The target is the glycine cleavage system H protein of Thermoanaerobacter sp.: MEVLEGLYYSKDHEWVKVEGDKAYIGITDYAQHSLGNIVYIELPEVGAELSAGDVLGVVESVKAASDVYTPVDGKVLEVNNAIVDDPSLVNNDPYGSWMALVELKDKSQLDNLMTAEEYKKFLDEE

The starting binder is a 123-residue nanobody: QLQLVETGGGLVKPGGSLRLSCVVSGFNFDFYAMAWVRQAPGKELEWVSSIGDGGRRTYYEDSVKGRFTISTDNAKNTLYLQMSSLKPEDTAVYYCARLLISAYSSTELISHWGQGTQVTVSS

A model of the two together, with the target as the first chain:
């Protein structure tokens, strides 16, 4: 399973890419592989105020449905409508297939997330 | 090493209650989504309920909503299913399961499961 360097990772298999005061959020290669062929994605509304642990969206595959949680507080600035139109993008390029861009409220929350090295170790424990 | 052990099944009359327990060992219980699944005689495995990591998010199959409650006790490494208002249609072997990821409405993401406990609802 691919783990991209320079991102933050949650125990729920979400990734966070920080760019200044903003962050992109998506699901990891492990998550898309576990789910199988993704056929439906639900994204949050632009402008939604999310708290860490809130549902960011839903990803549905031929196997199952899974809620995706935001690892951080933030206001939703943008959503990636390309993956709504073609959910298989998440299977093909999970780290390019972000779900939401949020305005970060509290960067100290990143201290609760794993580095790529820690996430690799976490996956090996499964 | 990794074990899931179900207990608490038995024979109960319609309208009755049971609490199933699943004691786990060999992994950090707090970090994994868990589920209860069941199999009635001659039927396919059916997802009943899931609980996300940390015990906060719960999901239920429509026919058990309001009657069953999934919960965890992390100090005891135990997953529970409190069943009430039991119906003959709830008769099945119930399995405790660890999921690959937090998911619902499916039995296909099970990484590990126990040997099951029989629940029989009969007059």
């Amino acid at each position: 399973m691919e783990v991209l360097e320079g991102l933050y990772y949650s125990k729920d298999h979400e990734w966070v890419k920080v760019e200044g005061d903003k962050a992109y959020i998506g699901i990891t290669d492990y998550a898309q592989h576990s789910l199988g062929n993704i056929v439906y994605i639900e994204l949050p509304e632009v402008g939604a105020e999310l708290s860490a642990g809130d549902v960011l969206g839903v990803v549905e595959s031929v196997k199952a449905a899974s809620d995706v949680y935001t690892p951080v507080d933030g206001k939703v600035l943008e959503v990636n409508n390309a993956i709504v139109d073609d959910p298989s993008l998440v299977n093909n390029d999970p780290y390019g297939s972000w779900m939401a861009l949020v305005e970060l409220k509290d960067k100290s929350q990143l201290d609760n997330l794993m580095t790529a090295e820690e996430y690799k170790k976490f996956l090996d424990e499964e | 090493q990794l074990q899931l052990v179900e207990t608490g099944g038995g024979l109960v009359k319609p309208g009755g209650s049971l609490r199933l327990s699943c004691v786990v060992s060999g992994f950090n219980f707090d970090f994994y989504a868990m589920a209860w699944v069941r199999q009635a005689p001659g039927k396919e495995l059916e997802w009943v309920s899931s609980i996300g990591d940390g015990g906060r998010r719960t999901y239920y199959e429509d026919s058990v909503k309001g009657r069953f409650t999934i919960s965890t006790d992390n100090a005891k490494n135990t997953l529970y299913l409190q069943m009430s208002s039991l119906k003959p249609e709830d008769t099945a072997v119930y399995y405790c399961a660890r999921l690959l990821i937090s998911a619902y409405s499916s039995t296909e993401l099970i990484s590990h499961w126990g040997q099951g406990t029989q629940v029989t609802v009969s007059s």

The site centres on a target strand running from Ala64 to Asp67, flanked by Lys63 and Tyr69. Nearby lie a helix bearing Tyr30, Ser34 and Leu35, a loop containing Lys11 and Asp12, and Phe122 near the C-terminus. The binder's CDR3 covers the strand and helix, CDR2 meets target Asp67 and Tyr69, and CDR1 reaches target Lys11 and Phe122.

All structures and effects described here are computational predictions rather than measurements. Numbering is sequential along each chain and follows no antibody scheme. Each design mutates the best binder so far, termed the parent sequence, and is compared with it.

## Design 1: F31Y and S102P

Together, F31Y and S102P increase the binder's predicted affinity. In CDR1, Tyr31 rests against target Lys11 and Phe122, as phenylalanine does. In CDR3, Pro102 keeps serine's backbone hydrogen bond to target Ser66 and adds packing against Asp12. Proline restricts the backbone and may hold the loop in a suitable shape, although this design alone cannot separate the two mutations. Both are carried forward.

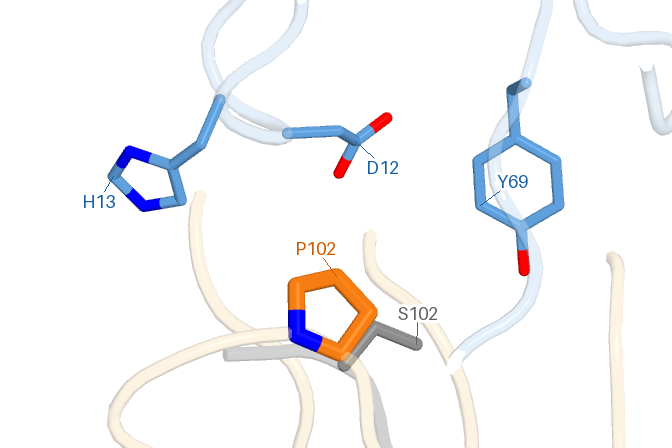
S102P near target Asp12, His13 and Tyr69, with the old side chain in gray, the new one in orange and target residues in blue. The close-ups each come from a single predicted structure, whose polar contacts are dashed; the discussion ignores those that don't recur across predictions.

## Design 2: R98K, A103F and S106D

The R98K, A103F and S106D variant sharply reduces predicted binding. In the parent CDR3, Arg98 and Ala103 only graze the target, whereas Ser106 hydrogen-bonds to the backbone of target Lys63 and lies against Ala64. The variant cannot be placed reliably, so crowding by phenylalanine and loss of the serine hydroxyl remain conjectures. The parent sequence is kept.

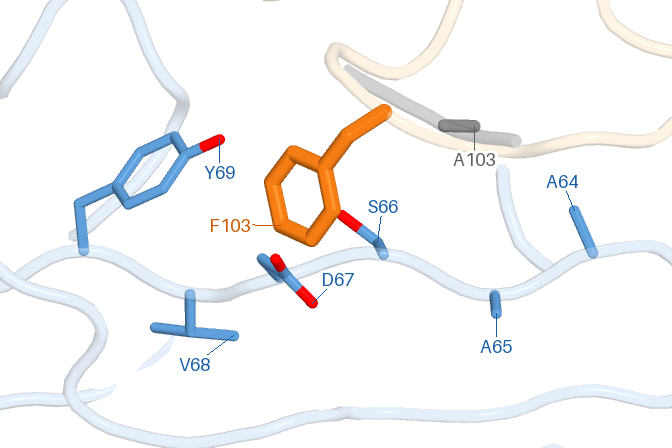
A103F, laid onto the parent pose, beside target residues Ala64 to Tyr69.

## Design 3: Y31F

With the reversion Y31F, predicted affinity stays about the same. Binder Phe31 still meets target Lys11, although packing against Phe122 drops away. The tyrosine hydroxyl thus appears dispensable, which points to S102P as the main source of the earlier gain. The parent sequence retains Tyr31.

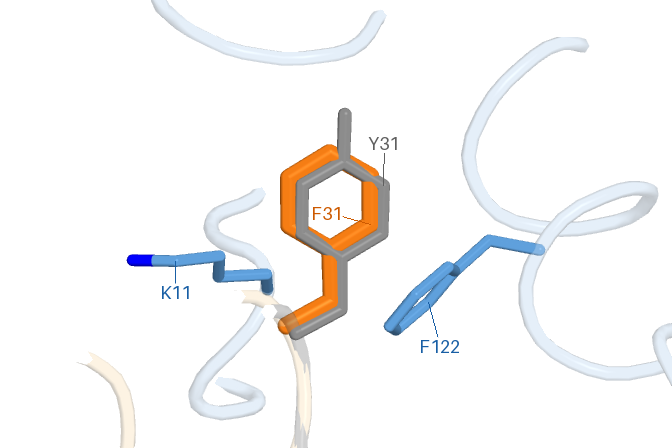
Y31F beside target Lys11 and Phe122.

## Design 4: L109N

L109N is predicted to make the binder far inferior to the parent sequence. Leu109 of CDR3 sits among target Ser34, Leu35, Lys63 and Ala64, bridging helix and strand. Asparagine is similar in size but polar, and it yields no dependable model of the complex, suggesting that this patch needs a nonpolar partner. The mutation is discarded.

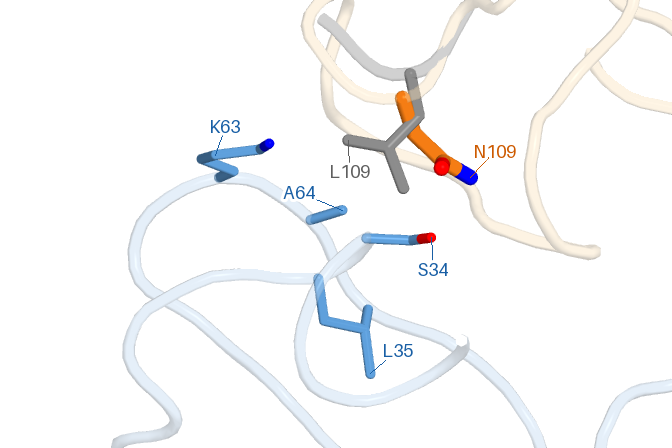
L109N among target Ser34, Leu35, Lys63 and Ala64.

## Design 5: L100W

L100W leaves the nanobody a weaker predicted binder and is not retained. At this CDR3 position, both leucine and tryptophan make only glancing contact with target His13, Tyr30, Ser34 and Glu126. The larger ring gains no packing, but the contacts do not explain the decline.

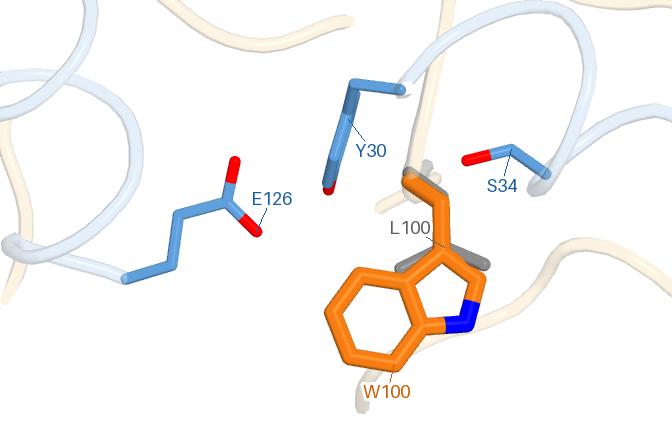
L100W near target Tyr30, Ser34 and Glu126.

## Design 6: Y59D and R98G

After Y59D and R98G, the interface is expected to be much less stable. The parent's Tyr59, in CDR2, hydrogen-bonds to target Asp67 and Tyr69 and leans on Asp67, while its Arg98 merely brushes target Glu126. Aspartate would replace the ring with a negative charge facing Asp67, and glycine could loosen the base of CDR3. The variant's placement is uncertain, and either mutation could be responsible. Neither is kept.

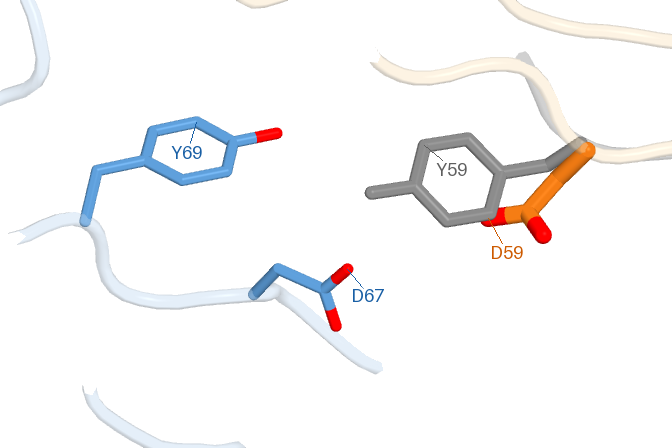
Y59D, laid onto the parent pose, opposite target Asp67 and Tyr69.

## Design 7: E108D and L109Y

The E108D and L109Y mutations greatly decrease predicted affinity. In the parent CDR3, Glu108 lies along target Lys63, and Leu109 fits between the target's helix and strand. Aspartate shortens the first side chain and tyrosine enlarges the second, plausibly spoiling the fit, though no trustworthy complex emerges to show this. The parent sequence stands.

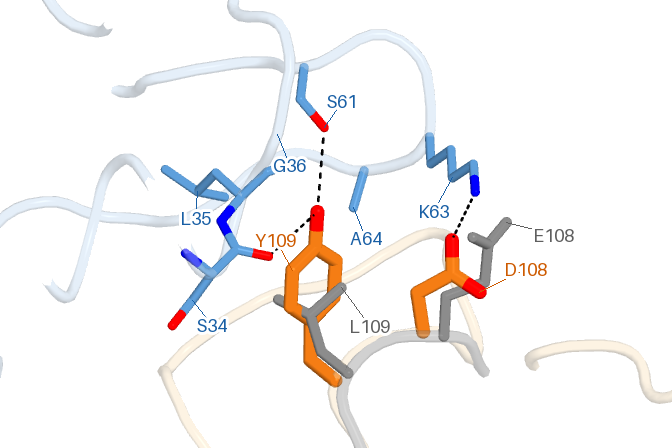
L109Y and E108D near target Ser34, Leu35, Lys63 and Ala64.

## Design 8: R98Y, Y104L and L109W

Combining R98Y, Y104L and L109W severely reduces modelled binding, and the variant has no well-defined orientation on the target. The parent's Tyr104 pairs backbone to backbone with target Ala65, covers Ala65 to Asp67 and hydrogen-bonds to Asp67. Leucine lacks both its ring and its hydroxyl. Tryptophan may also overfill the space at binder position 109, and a contribution from the peripheral position 98 cannot be excluded. All three mutations are dropped.

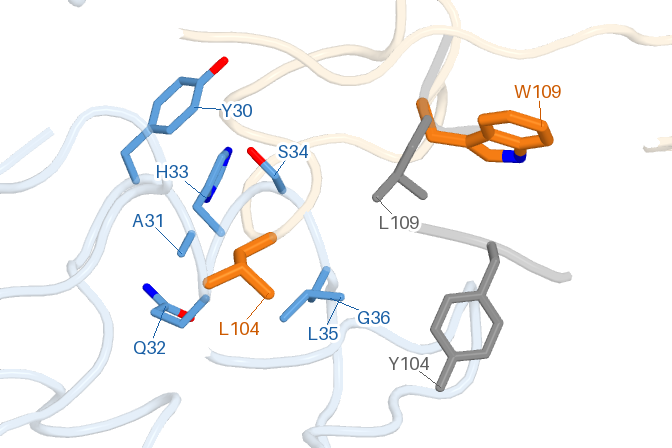
Y104L and L109W, laid onto the parent pose, with target residues Tyr30 to Gly36.

## Design 9: D53G, G55R and I101M

With D53G, G55R and I101M, predicted affinity improves over the parent sequence. In CDR2, removing Asp53 takes a negative charge away from target Asp12, and the neighbouring binder Gly54 gains a backbone hydrogen bond to that residue. Binder Arg55 reaches target Gly53, where glycine offers no lasting contact. In CDR3, Met101 keeps isoleucine's packing against target Ser34 and Leu35 while exchanging His13 and Tyr30 for Ala31.

Relief of charge repulsion is a plausible explanation, but no mutation is tested alone. All three enter the parent sequence.

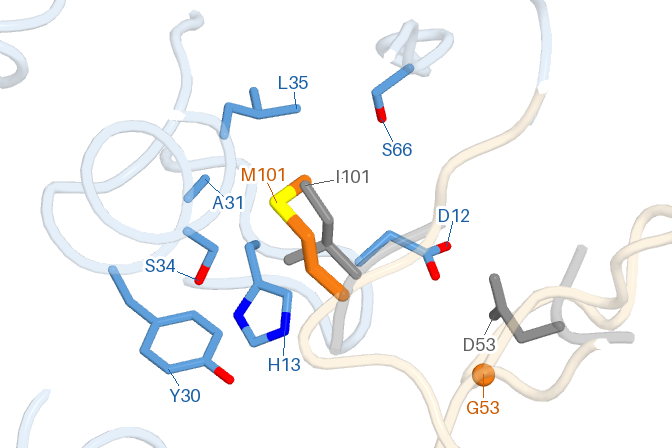
I101M and D53G with target residues including Asp12, Ala31, Ser34 and Leu35.

## Design 10: Y31V, G53D and L100K

Y31V, G53D and L100K make the binder inferior to the parent sequence in predicted binding. Binder Val31 reaches target Lys11 but not Phe122, binder Asp53 again faces the like charge of target Asp12, and binder Lys100 loses the backbone hydrogen bond to target Tyr30. Elsewhere, binder Gly54, Arg55 and Leu109 lose their respective contacts with target Asp12, Gly53 and Lys63. This is consistent with renewed repulsion, although the cost may be shared among the mutations. None is retained.

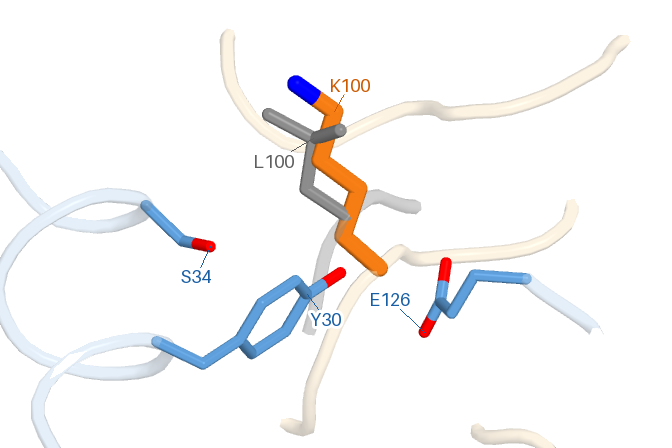
L100K near target Tyr30, Ser34 and Glu126.

## Design 11: Y59Q and L109S

Y59Q and L109S leave a far weaker predicted binder, with no convincing bound arrangement. Glutamine can form hydrogen bonds but may not reproduce the way tyrosine meets target Asp67 and Tyr69. Serine offers little of the nonpolar surface that leucine presents to target Lys63 and Ala64. Either loss could suffice, and the parent sequence is unchanged.

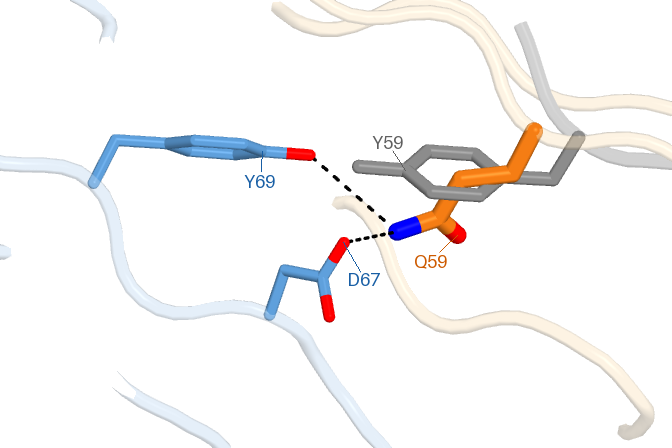
Y59Q opposite target Asp67 and Tyr69.

## Design 12: Y31L

After Y31L, the modelled interface is less stable. Binder Leu31 still touches target Lys11 and Phe122, so the local contacts do not account for the result, although binder Arg55 loses its packing against target Gly53. Since phenylalanine is tolerated here, a flat aromatic ring may suit this surface better than a branched side chain. Tyr31 stays.

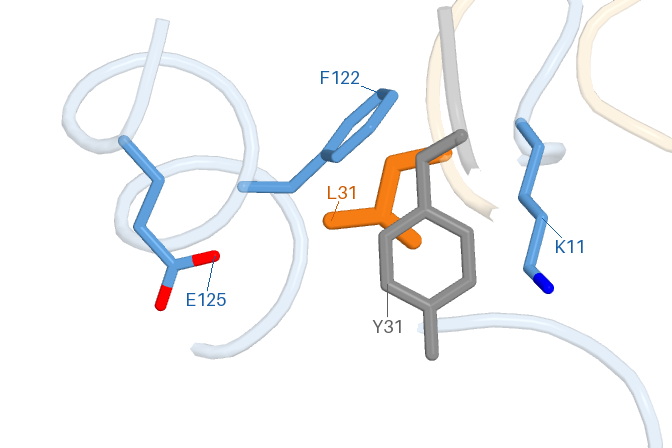
Y31L beside target Lys11, Phe122 and Glu125.

## Design 13: F29L

The F29L mutation greatly increases predicted affinity. Neither phenylalanine nor leucine at this CDR1 position makes sustained contact with the target. The gains appear in CDR2, where Arg55 hydrogen-bonds to the backbone of target Ala52 and Arg57 settles against target Val55. The effect is presumably indirect, perhaps through altered packing within the nanobody that adjusts how its loops are presented. Leu29 joins the parent sequence.

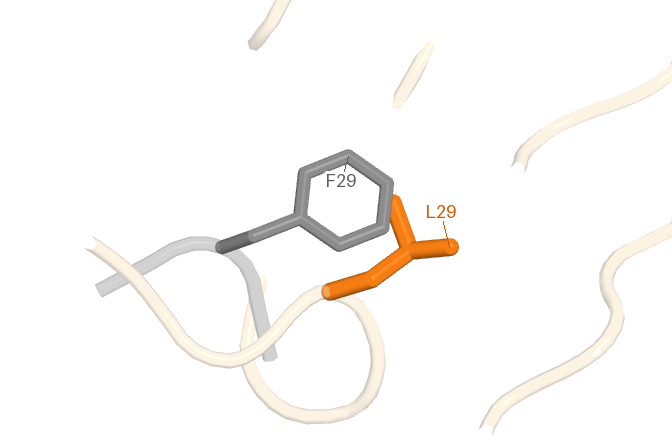
F29L, with no target residue close enough to be drawn.

## Design 14: G52L, Y59V and Y104D

The G52L, Y59V and Y104D variant strongly reduces predicted binding. Binder position 52 remains marginal to the interface, while Val59 loses tyrosine's hydrogen bonds to target Asp67 and Tyr69. Binder Asp104 keeps only the backbone pairing with target Ala65, giving up the packing along the strand and the hydrogen bond to Asp67.

Binder Arg57 leaves target Gly53, Val55 and Tyr69 for a salt bridge with Asp67, and binder Pro102 gains contact with target Tyr69. These new contacts apparently cannot replace the lost ones, and the mutations are discarded.

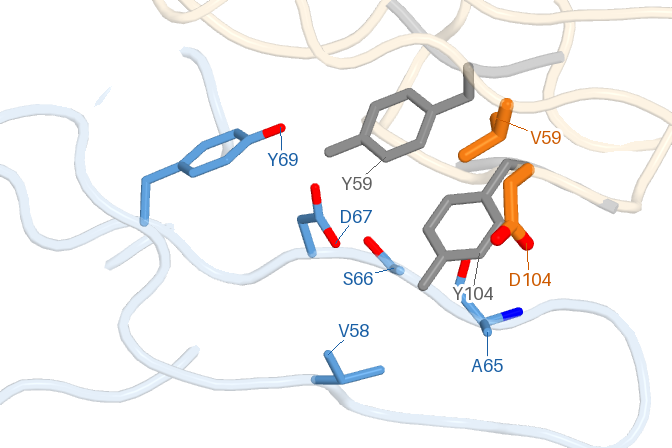
Y104D and Y59V with target Val58, Ala65, Ser66, Asp67 and Tyr69.

## Design 15: S106D, E108Q and L109Q

With S106D, E108Q and L109Q, predicted affinity falls far below that of the parent sequence. All three original CDR3 residues engage target Lys63, and Ser106 and Leu109 also meet target Ala64. The variant's binding geometry is unresolved, but losing the serine hydroxyl and making position 109 polar are both plausible causes, the latter echoing L109N. The parent sequence is kept.

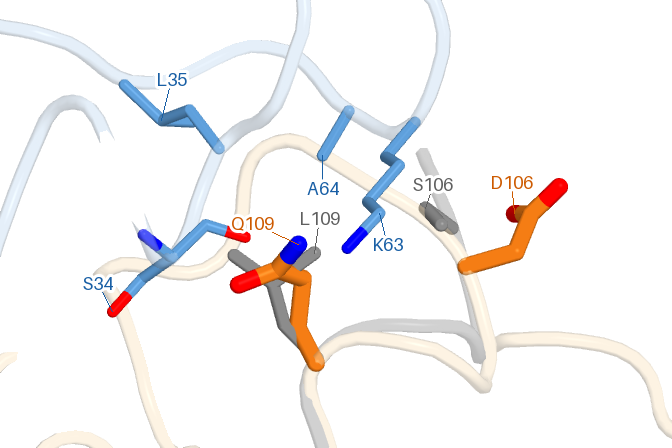
L109Q and S106D, laid onto the parent pose, near target Ser34, Leu35, Lys63 and Ala64.

## The resulting binder

Design 13 is the best overall, with a confidently modelled interface and far better predicted binding than the starting nanobody. It carries F29L, F31Y, D53G, G55R, I101M and S102P: QLQLVETGGGLVKPGGSLRLSCVVSGFNLDYYAMAWVRQAPGKELEWVSSIGGGRRRTYYEDSVKGRFTISTDNAKNTLYLQMSSLKPEDTAVYYCARLLMPAYSSTELISHWGQGTQVTVSS

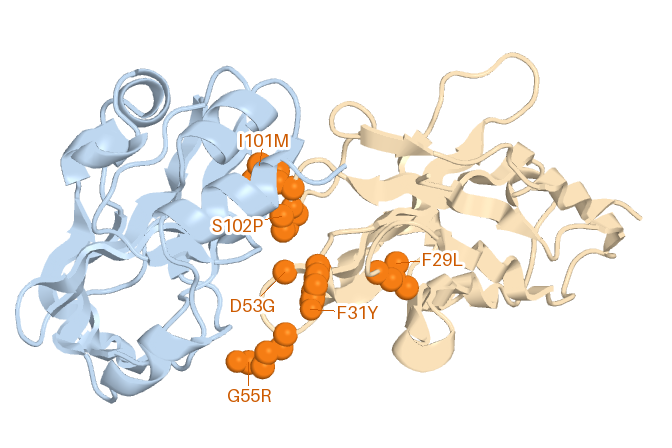
The whole final complex, with the target in pale blue, the binder in pale orange and the side chains that differ from the start as orange spheres.

The predictions favor tyrosines at binder positions 59 and 104, which combine packing with hydrogen bonds around target Asp67, and a medium-sized nonpolar residue, leucine, at 109 against target Lys63 and Ala64. Elsewhere in CDR3 they favor Pro102, with Leu100 and Met101 on the target helix and Ser106 and Glu108 beside target Lys63. In CDR1 they favor an aromatic ring at 31 and leucine at 29, away from direct contact. The preferred CDR2 has glycine at 53 and arginines at 55 and 57, both of which form salt bridges with target Asp54 in the final model.

Single mutations argue against a polar residue at binder position 109, tryptophan at 100 and leucine at 31. Less directly, because the evidence comes from combined mutations, the predictions disfavor replacing either central tyrosine, enlarging residue 109, or placing aspartate at 106 or opposite target Asp12 and Asp67.